User: The target is a predicted heme/steroid binding protein from Algoriphagus, possibly one domain of it: MMKVYSKQQLALRNGQDKPEIWVAFQGVIYDVTQSRMWRNGKHYEHWAGQDLTEEFADAPHNTRVFEKFKAIGQLG
The starting binder is a nanobody: QVQLQESGGGLVQAGGSLRLSCAVSGSSFRIFIYDWYRQAPGKQRELVASLGFNRRTYYADSVKGRFTITRDNAKNTVYLQMNSLKPEDTAVYYCHALDPFATDPSEPDDYWGQGTQVTVSS

Computed backbone of the complex, before any changes:
Amino acid sequence: MMKVYSKQQLALRNGQDKPEIWVAFQGVIYDVTQSRMWRNGKHYEHWAGQDLTEEFADAPHNTRVFEKFKAIGQLG
Amino acid sequence: QVQLQESGGGLVQAGGSLRLSCAVSGSSFRIFIYDWYRQAPGKQRELVASLGFNRRTYYADSVKGRFTITRDNAKNTVYLQMNSLKPEDTAVYYCHALDPFATDPSEPDDYWGQGTQVTVSS
Repeated sequence: MMKVYSKQQLALRNGQDKPEIWVAFQGVIYDVTQSRMWRNGKHYEHWAGQDLTEEFADAPHNTRVFEKFKAIGQLG
Repeated sequence: QVQLQESGGGLVQAGGSLRLSCAVSGSSFRIFIYDWYRQAPGKQRELVASLGFNRRTYYADSVKGRFTITRDNAKNTVYLQMNSLKPEDTAVYYCHALDPFATDPSEPDDYWGQGTQVTVSS
């Protein structure tokens, strides 16, 4: 059974408040810390620690971007 | 291959308006963060506007209230609406896309357009 995290717990995983970078999509939280984007310290506030479900709606190909990242838990 | 093509630049009188377009081709339009940069002659390229996920935006102080960045997901296009233009807005404007999910160091994590000239005359 995967652990359930709050929206506040998700938001802290933005590479700044905590070293991990997480995003959520359709109720599942993914660890995207290995993305090269955060290493440059740019634009993290625009994408990290967010629920992206509505942003990526209507685009089934978007869910495939998360296949390379580890699922951490569920968003409660 | 992701490609960015700007259009909509040109010559405009001070106080006027222009809308720049950035057409994005490729399979990844929705996953990117989009920026507009500009570079005036003899100056460094500067960030003008940024559009993140869930409507998060940034604007440089020099353009805040006058410029608006938006996106049209159906057309795979990013826009920069520029109102109340001033001669100091004269520059080449570049569209820029960042992939926040890139992990492979042999692949690009950002993409640039070739630029479109905006010239604002008094």
Where do they meet?

Reply: The binder's CDR loops cover a largely helical face of the target. CDR3 reaches target Ser35 to Met37 and a hydrophobic patch around Phe56, Val65, Phe66 and Phe69. CDR1 and CDR2 lie near target His43 to Phe56. Numbering is sequential along each chain, not an antibody scheme. Every structure and change in binding here is computed, not measured.

User: The first trial changes binder Tyr58 to Leu, Leu98 to Val and Phe101 to Trp. Tyr58 grazes target His46, Leu98 touches target Met37 and His43, and Phe101 fills the hydrophobic patch. Is predicted binding better, or not?

Reply: Better, yes, so this becomes the parent sequence. Leu58 rests against target His46, and Val98 keeps Met37. Trp101 stays in the patch, trading target Trp47 for Leu52. Its larger ring may fill the space better, but the replacements share the credit.

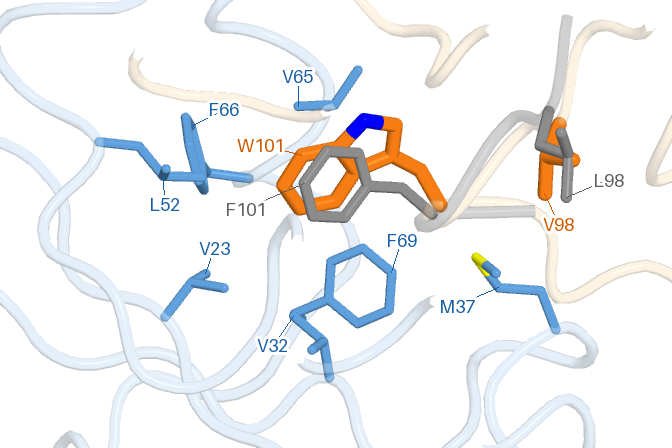
Binder Phe101 to Trp and Leu98 to Val near target Met37, Leu52 and Phe66, with old side chains gray, new ones orange and target residues blue. Throughout, dashed lines are the polar contacts of just the one model drawn; the text follows the consensus of the predictions, so the two can differ.

User: Binder Arg56 hydrogen-bonds to target Gln50 and the Glu45 backbone. By your estimate, does Arg56 to Trp strengthen, weaken or preserve binding?

Reply: Preserves it, by this estimate, and the parent sequence stays. Trp56 loses those bonds but lies against target His46, and binder Arg71 gains a salt bridge to target Glu55. The gains may offset the losses.

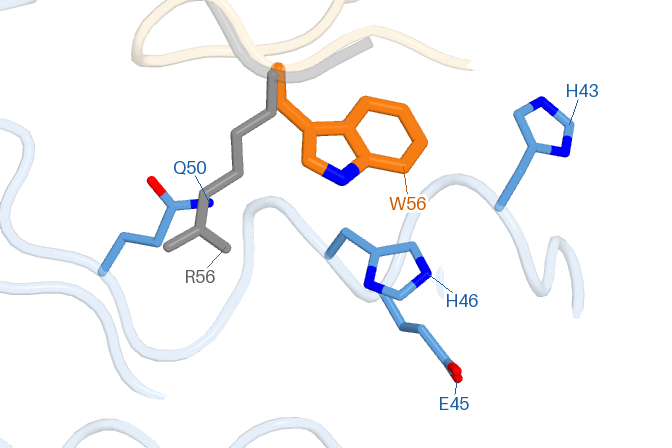
Binder Arg56 to Trp near target Glu45, His46 and Gln50.

User: Binder Ser50 touches target His46, Pro100 meets target Ser35, Met37 and Trp47, and Asp109 pairs with target Arg36. Is a variant with Ser50 to Lys, Pro100 to Leu and Asp109 to His better, worse or the same?

Reply: Far worse, as predicted. No reliable bound structure emerges, so contacts cannot show which replacement is responsible.

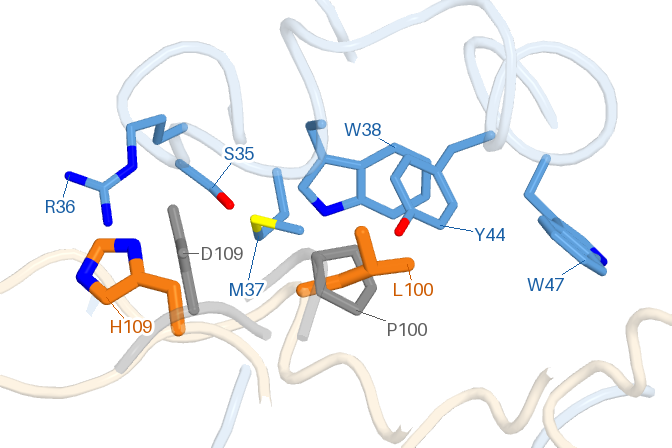
Binder Pro100 to Leu and Asp109 to His near target Ser35, Arg36 and Met37.

User: Binder Ser27's backbone bonds to target Asn62, and binder Asp35 to target His43. Binder Phe53 nestles among target Trp47, Leu52, Glu55 and Phe56. With Ser27 to Thr, Asp35 to Glu and Phe53 to Tyr, would binding get stronger?

Reply: No, it is predicted to weaken sharply instead, with no dependable placement. A longer acid or an added hydroxyl might misfit, but neither is tested alone.

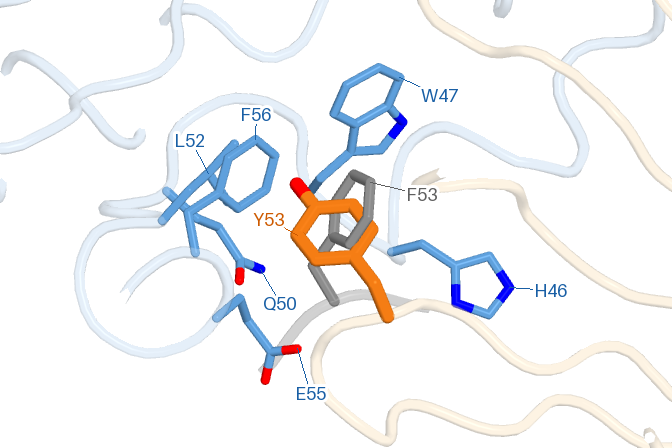
Binder Phe53 to Tyr near target Trp47, Leu52 and Phe56.

User: Should I prioritize Ile33 to Arg, Phe53 to Leu and Thr57 to Asp? Binder Ile33 leans on target Trp47, Phe53 sits beside that same ring, and Thr57 skims target His46.

Reply: No, deprioritize it; predicted binding falls steeply and the complex is uncertain. New charges near aromatic rings could be costly, as could losing Phe53.

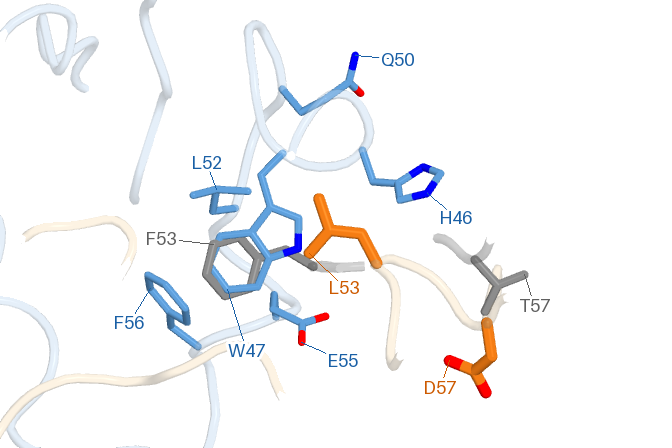
Binder Phe53 to Leu and Thr57 to Asp near target His46, Trp47 and Leu52.

User: Binder Ile31 touches target Asn62 and Val65, Ala102 shares a backbone bond with target Arg36, and Pro108 brushes that arginine. Would Ile31 to His, Ala102 to Leu and Pro108 to Thr give a firmer hold?

Reply: No, a much looser one is expected. Without a trustworthy structure, the cause stays open.

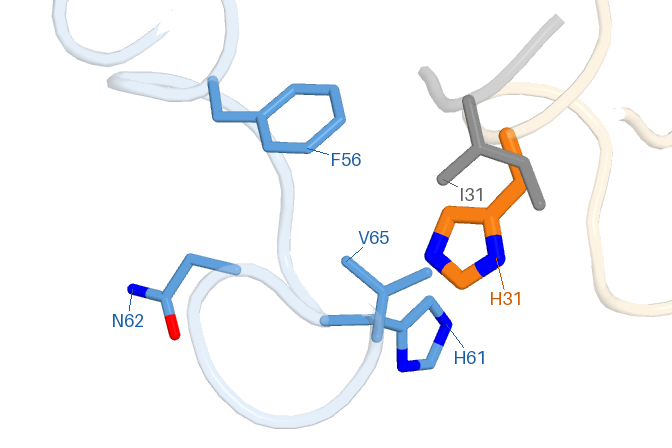
Binder Ile31 to His near target Phe56, Asn62 and Val65.

User: Besides its side-chain packing, binder Phe53 has a backbone bond with target His46. Is binding better after Phe53 to Trp alone?

Reply: It's far worse in the prediction, which finds no convincing fit. Being aromatic is apparently not enough here, and shape probably matters.

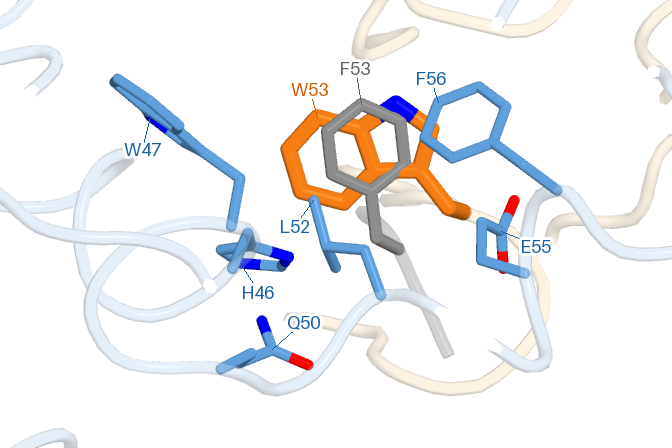
Binder Phe53 to Trp, laid onto the parent sequence's pose, near target Trp47, Leu52 and Phe56.

User: What is your estimate for Ala102 to Leu alone, where the binder's alanine bonds backbone to backbone with target Arg36?

Reply: It weakens binding, by this estimate. Leu102 keeps the bond and adds packing against target Arg36, while binder Ser27 loses its bond to target Asn62. Extra bulk may shift the binder, though the contacts don't clearly explain the decline.

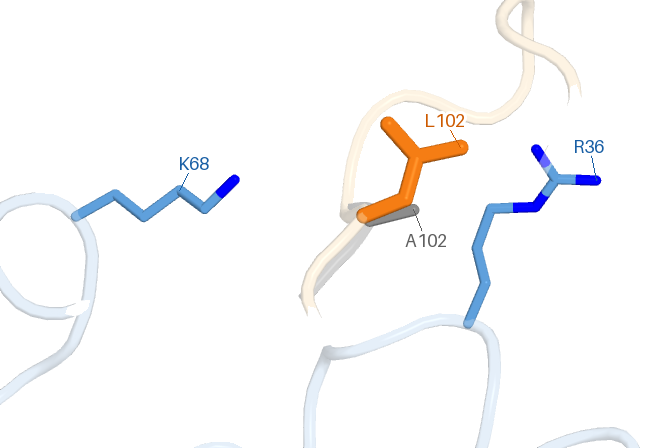
Binder Ala102 to Leu near target Arg36 and Lys68.

User: Binder Phe53 still sits against target Leu52 and Phe56. Is Phe53 to Met better, worse or the same as the parent sequence?

Reply: Much worse, as modelled, with no settled binding position. Flexible methionine does no better than bulky tryptophan, suggesting a need for phenylalanine's compact, flat ring.

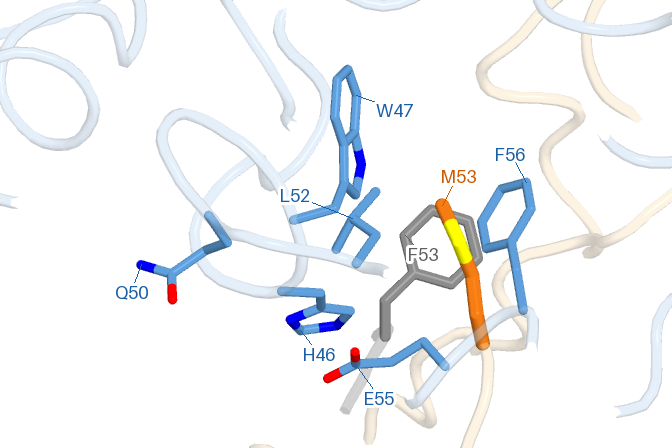
Binder Phe53 to Met near target Leu52, Glu55 and Phe56.

User: Binder Asp109 forms a salt bridge with target Arg36. If the binder carried Asp109 to Phe, would binding get stronger?

Reply: Yes, it is predicted to get stronger, and this becomes the parent sequence. Phe109 lies against target Arg36, Met37 and Asn40. Broader packing plausibly outweighs a salt bridge that competes with water. Elsewhere, binder Asp35 gains a bond to target Tyr44, and binder Phe53 exchanges target His46 and Trp47 for Trp38.

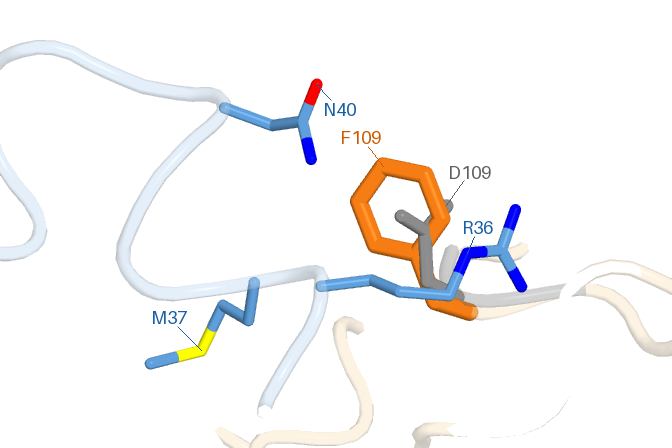
Binder Asp109 to Phe near target Arg36, Met37 and Asn40.

User: Binder Thr103 touches target Gln34 and Phe69, Glu107 has a backbone-mediated bond to target Arg36, and Pro108 grazes it. Should I prioritize Thr103 to Ile, Glu107 to Leu and Pro108 to Leu?

Reply: No, computed binding falls a long way. Ile103 meets target Lys68 and Phe69, but neither leucine keeps steady contact. The loop may lose the shape that holds target Arg36.

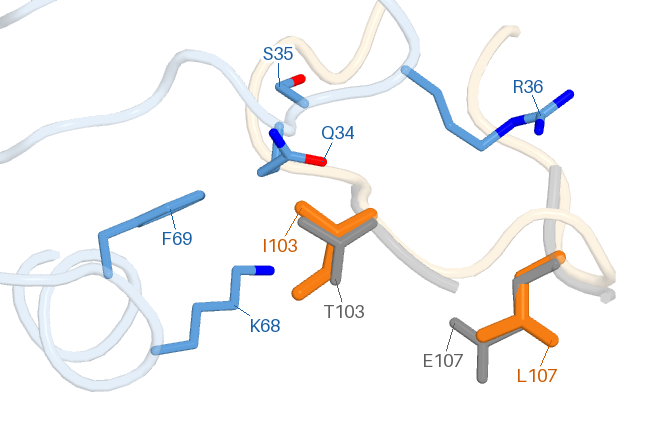
Binder Thr103 to Ile and Glu107 to Leu near target Gln34, Arg36 and Phe69.

User: Binder Arg56 now meets target Trp47 and Gln50, Asp99 skims target Met37, and Trp101 occupies the hydrophobic patch. Would Arg56 to Thr, Asp99 to Tyr and Trp101 to Gln hold on more firmly?

Reply: No, far less firmly by prediction, with no credible complex. Polar glutamine in that patch is a suspect, though it isn't isolated.

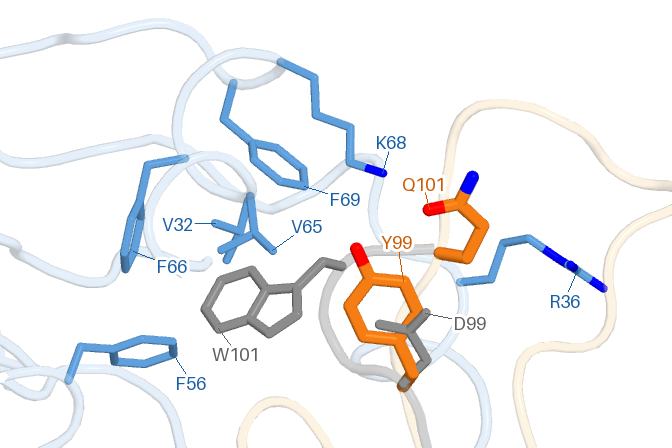
Binder Trp101 to Gln and Asp99 to Tyr, laid onto the parent sequence's pose, near target Arg36, Phe56 and Phe66.

User: Binder Pro100 rests on target Met37 and Trp38, with a backbone bond to Ser35. Is binding better after Pro100 to Tyr?

Reply: No, the prediction is far worse and the placement unreliable. Proline's compact, rigid ring probably shapes the loop that presents binder Trp101.

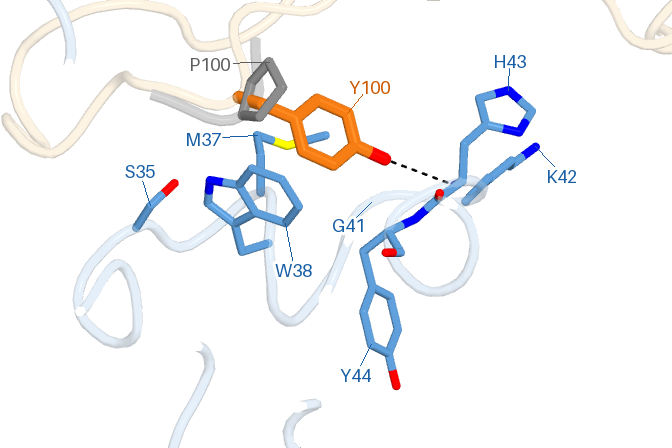
Binder Pro100 to Tyr near target Ser35, Met37 and Trp38.

User: Binder Ala102 retains its backbone bond with target Arg36. Does Ala102 to Gly strengthen, weaken or preserve binding?

Reply: Weakens it greatly, by this estimate. Gly102 bonds to target Ser35 instead, and binder Asp35 loses target His43. Alanine may be small enough to fit while restraining the backbone more than glycine does.

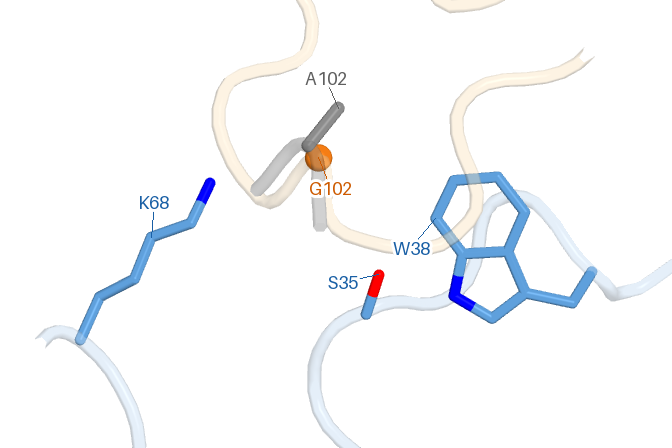
Binder Ala102 to Gly near target Ser35, Trp38 and Lys68.

User: Binder Phe53 touches target Trp38, Leu52 and Glu55, Trp101 fills the patch, and Phe109 covers target Arg36, Met37 and Asn40. How do Phe53 to Leu, Trp101 to Phe and Phe109 to Thr together compare with the parent sequence?

Reply: Far worse, as computed, with no clear docking arrangement. Every one shrinks a packing side chain. The starting binder accommodates Phe101, so that replacement seems unlikely to be the whole cause.

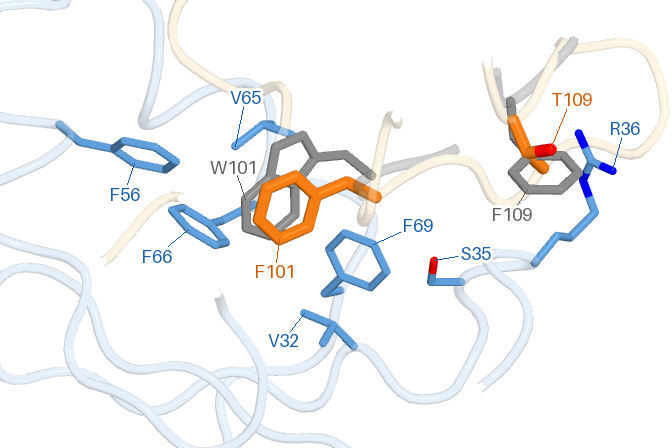
Binder Trp101 to Phe and Phe109 to Thr near target Arg36, Phe56 and Phe66.

User: Binder Arg30 pairs with target Asp58, Ser50 hydrogen-bonds to target Trp47, and Phe53 leans on target Leu52. Would Arg30 to Lys, Ser50 to Arg and Phe53 to Tyr make binding stronger?

Reply: No, it is expected to weaken severely, and no firm structure results. Lysine keeps the charge, so crowding at binder positions 50 or 53 seems likelier, though unproven.

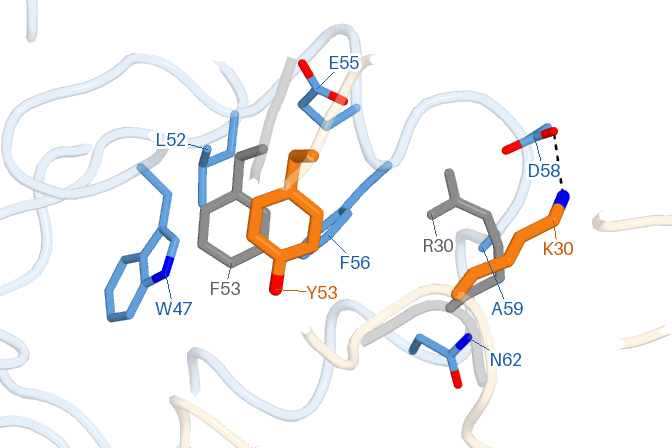
Binder Phe53 to Tyr and Arg30 to Lys near target Leu52, Glu55 and Asp58.

User: Binder Trp101 contacts target Val23, Leu52, Phe56, Val65, Phe66 and Phe69. Should I prioritize Trp101 to Thr?

Reply: No, deprioritize it; predicted binding drops drastically, leaving no believable complex. A small, polar side chain presumably leaves the patch unfilled.

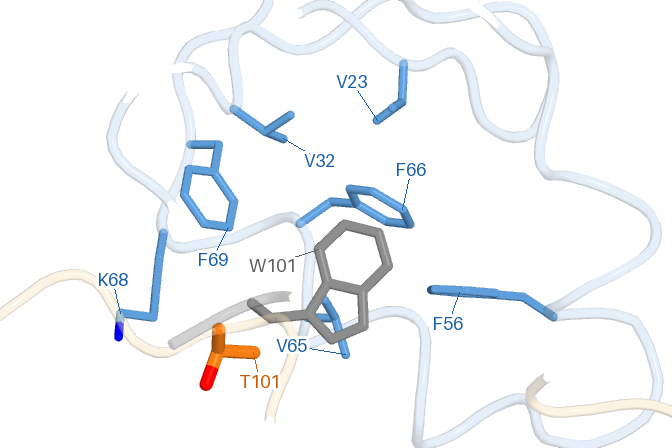
Binder Trp101 to Thr near target Val23, Phe56, Phe66 and Phe69.

User: Binder Ile33 touches target Met37 and Trp47, Asp35 bonds to target His43 and Tyr44, and Arg56 to target Gln50. Would Ile33 to Trp, Asp35 to Ile and Arg56 to Asn grip more firmly?

Reply: No, much less firmly in the model, which cannot place the binder with confidence. Isoleucine cannot make aspartate's side-chain bonds, and tryptophan may crowd, but their effects are inseparable here.

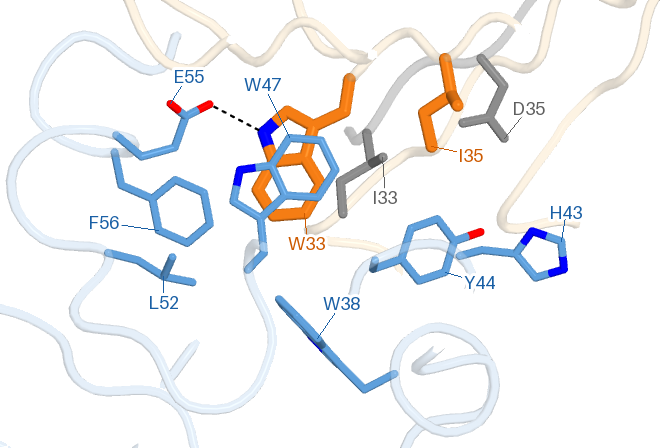
Binder Ile33 to Trp and Asp35 to Ile near target His43, Tyr44 and Trp47.

User: Binder Leu51 has no lasting target contact, Asn54 bonds to target Gln50, Asp51 and Glu55, and Arg56 also holds target Gln50. Is binding better after Leu51 to Phe, Asn54 to Tyr and Arg56 to Val?

Reply: It's predicted to be far worse, with the bound arrangement in doubt. Disrupting the polar network around target Gln50 is a plausible cause.

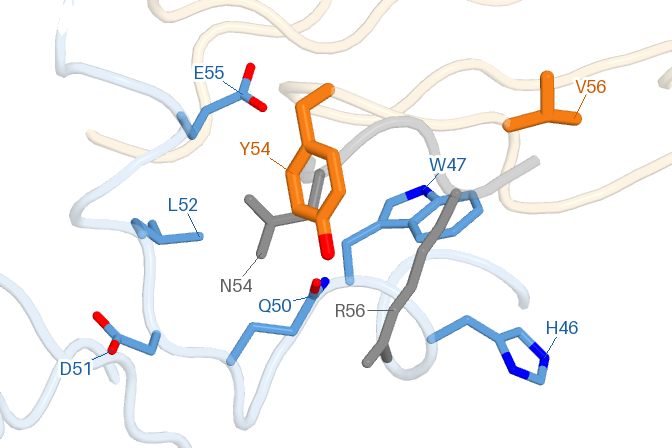
Binder Asn54 to Tyr and Arg56 to Val, laid onto the parent sequence's pose, near target Gln50, Asp51 and Glu55.

User: Which design comes out best?

Reply: The one carrying Tyr58 to Leu, Leu98 to Val, Phe101 to Trp and Asp109 to Phe: QVQLQESGGGLVQAGGSLRLSCAVSGSSFRIFIYDWYRQAPGKQRELVASLGFNRRTLYADSVKGRFTITRDNAKNTVYLQMNSLKPEDTAVYYCHAVDPWATDPSEPFDYWGQGTQVTVSS
Its predicted binding is far better than the starting binder's, with moderate confidence in the interface.

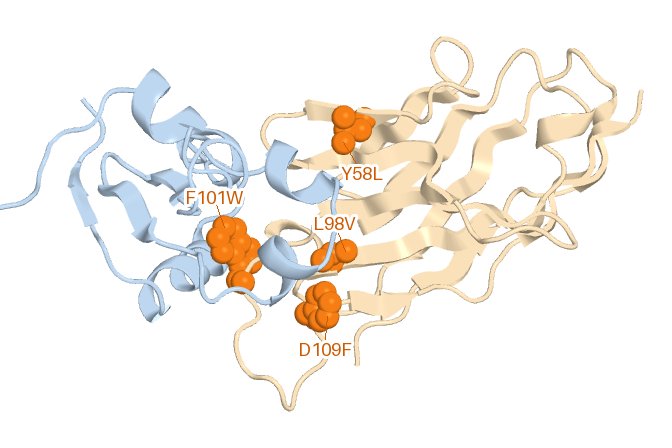
The final complex, with the target pale blue, the binder pale orange and side chains that differ from the start as orange spheres.

User: What does this target want from a binder?

Reply: The predictions favor aromatic packing at three binder positions: a large ring at 101 in the hydrophobic patch, phenylalanine at 53 against target Trp38 and Leu52, and phenylalanine over aspartate at 109, beside target Arg36 and Met37. They also favor keeping binder Pro100 and Ala102, whose backbones engage target Ser35 and Arg36.

Binder Arg30, Asp35 and Asn54 supply polar contacts that look worth keeping, although none is tested alone. Binder position 56 tolerates tryptophan without a predicted gain. The predictions argue against a small polar residue at binder position 101, tryptophan or methionine at 53, tyrosine at 100, and either leucine or glycine at 102.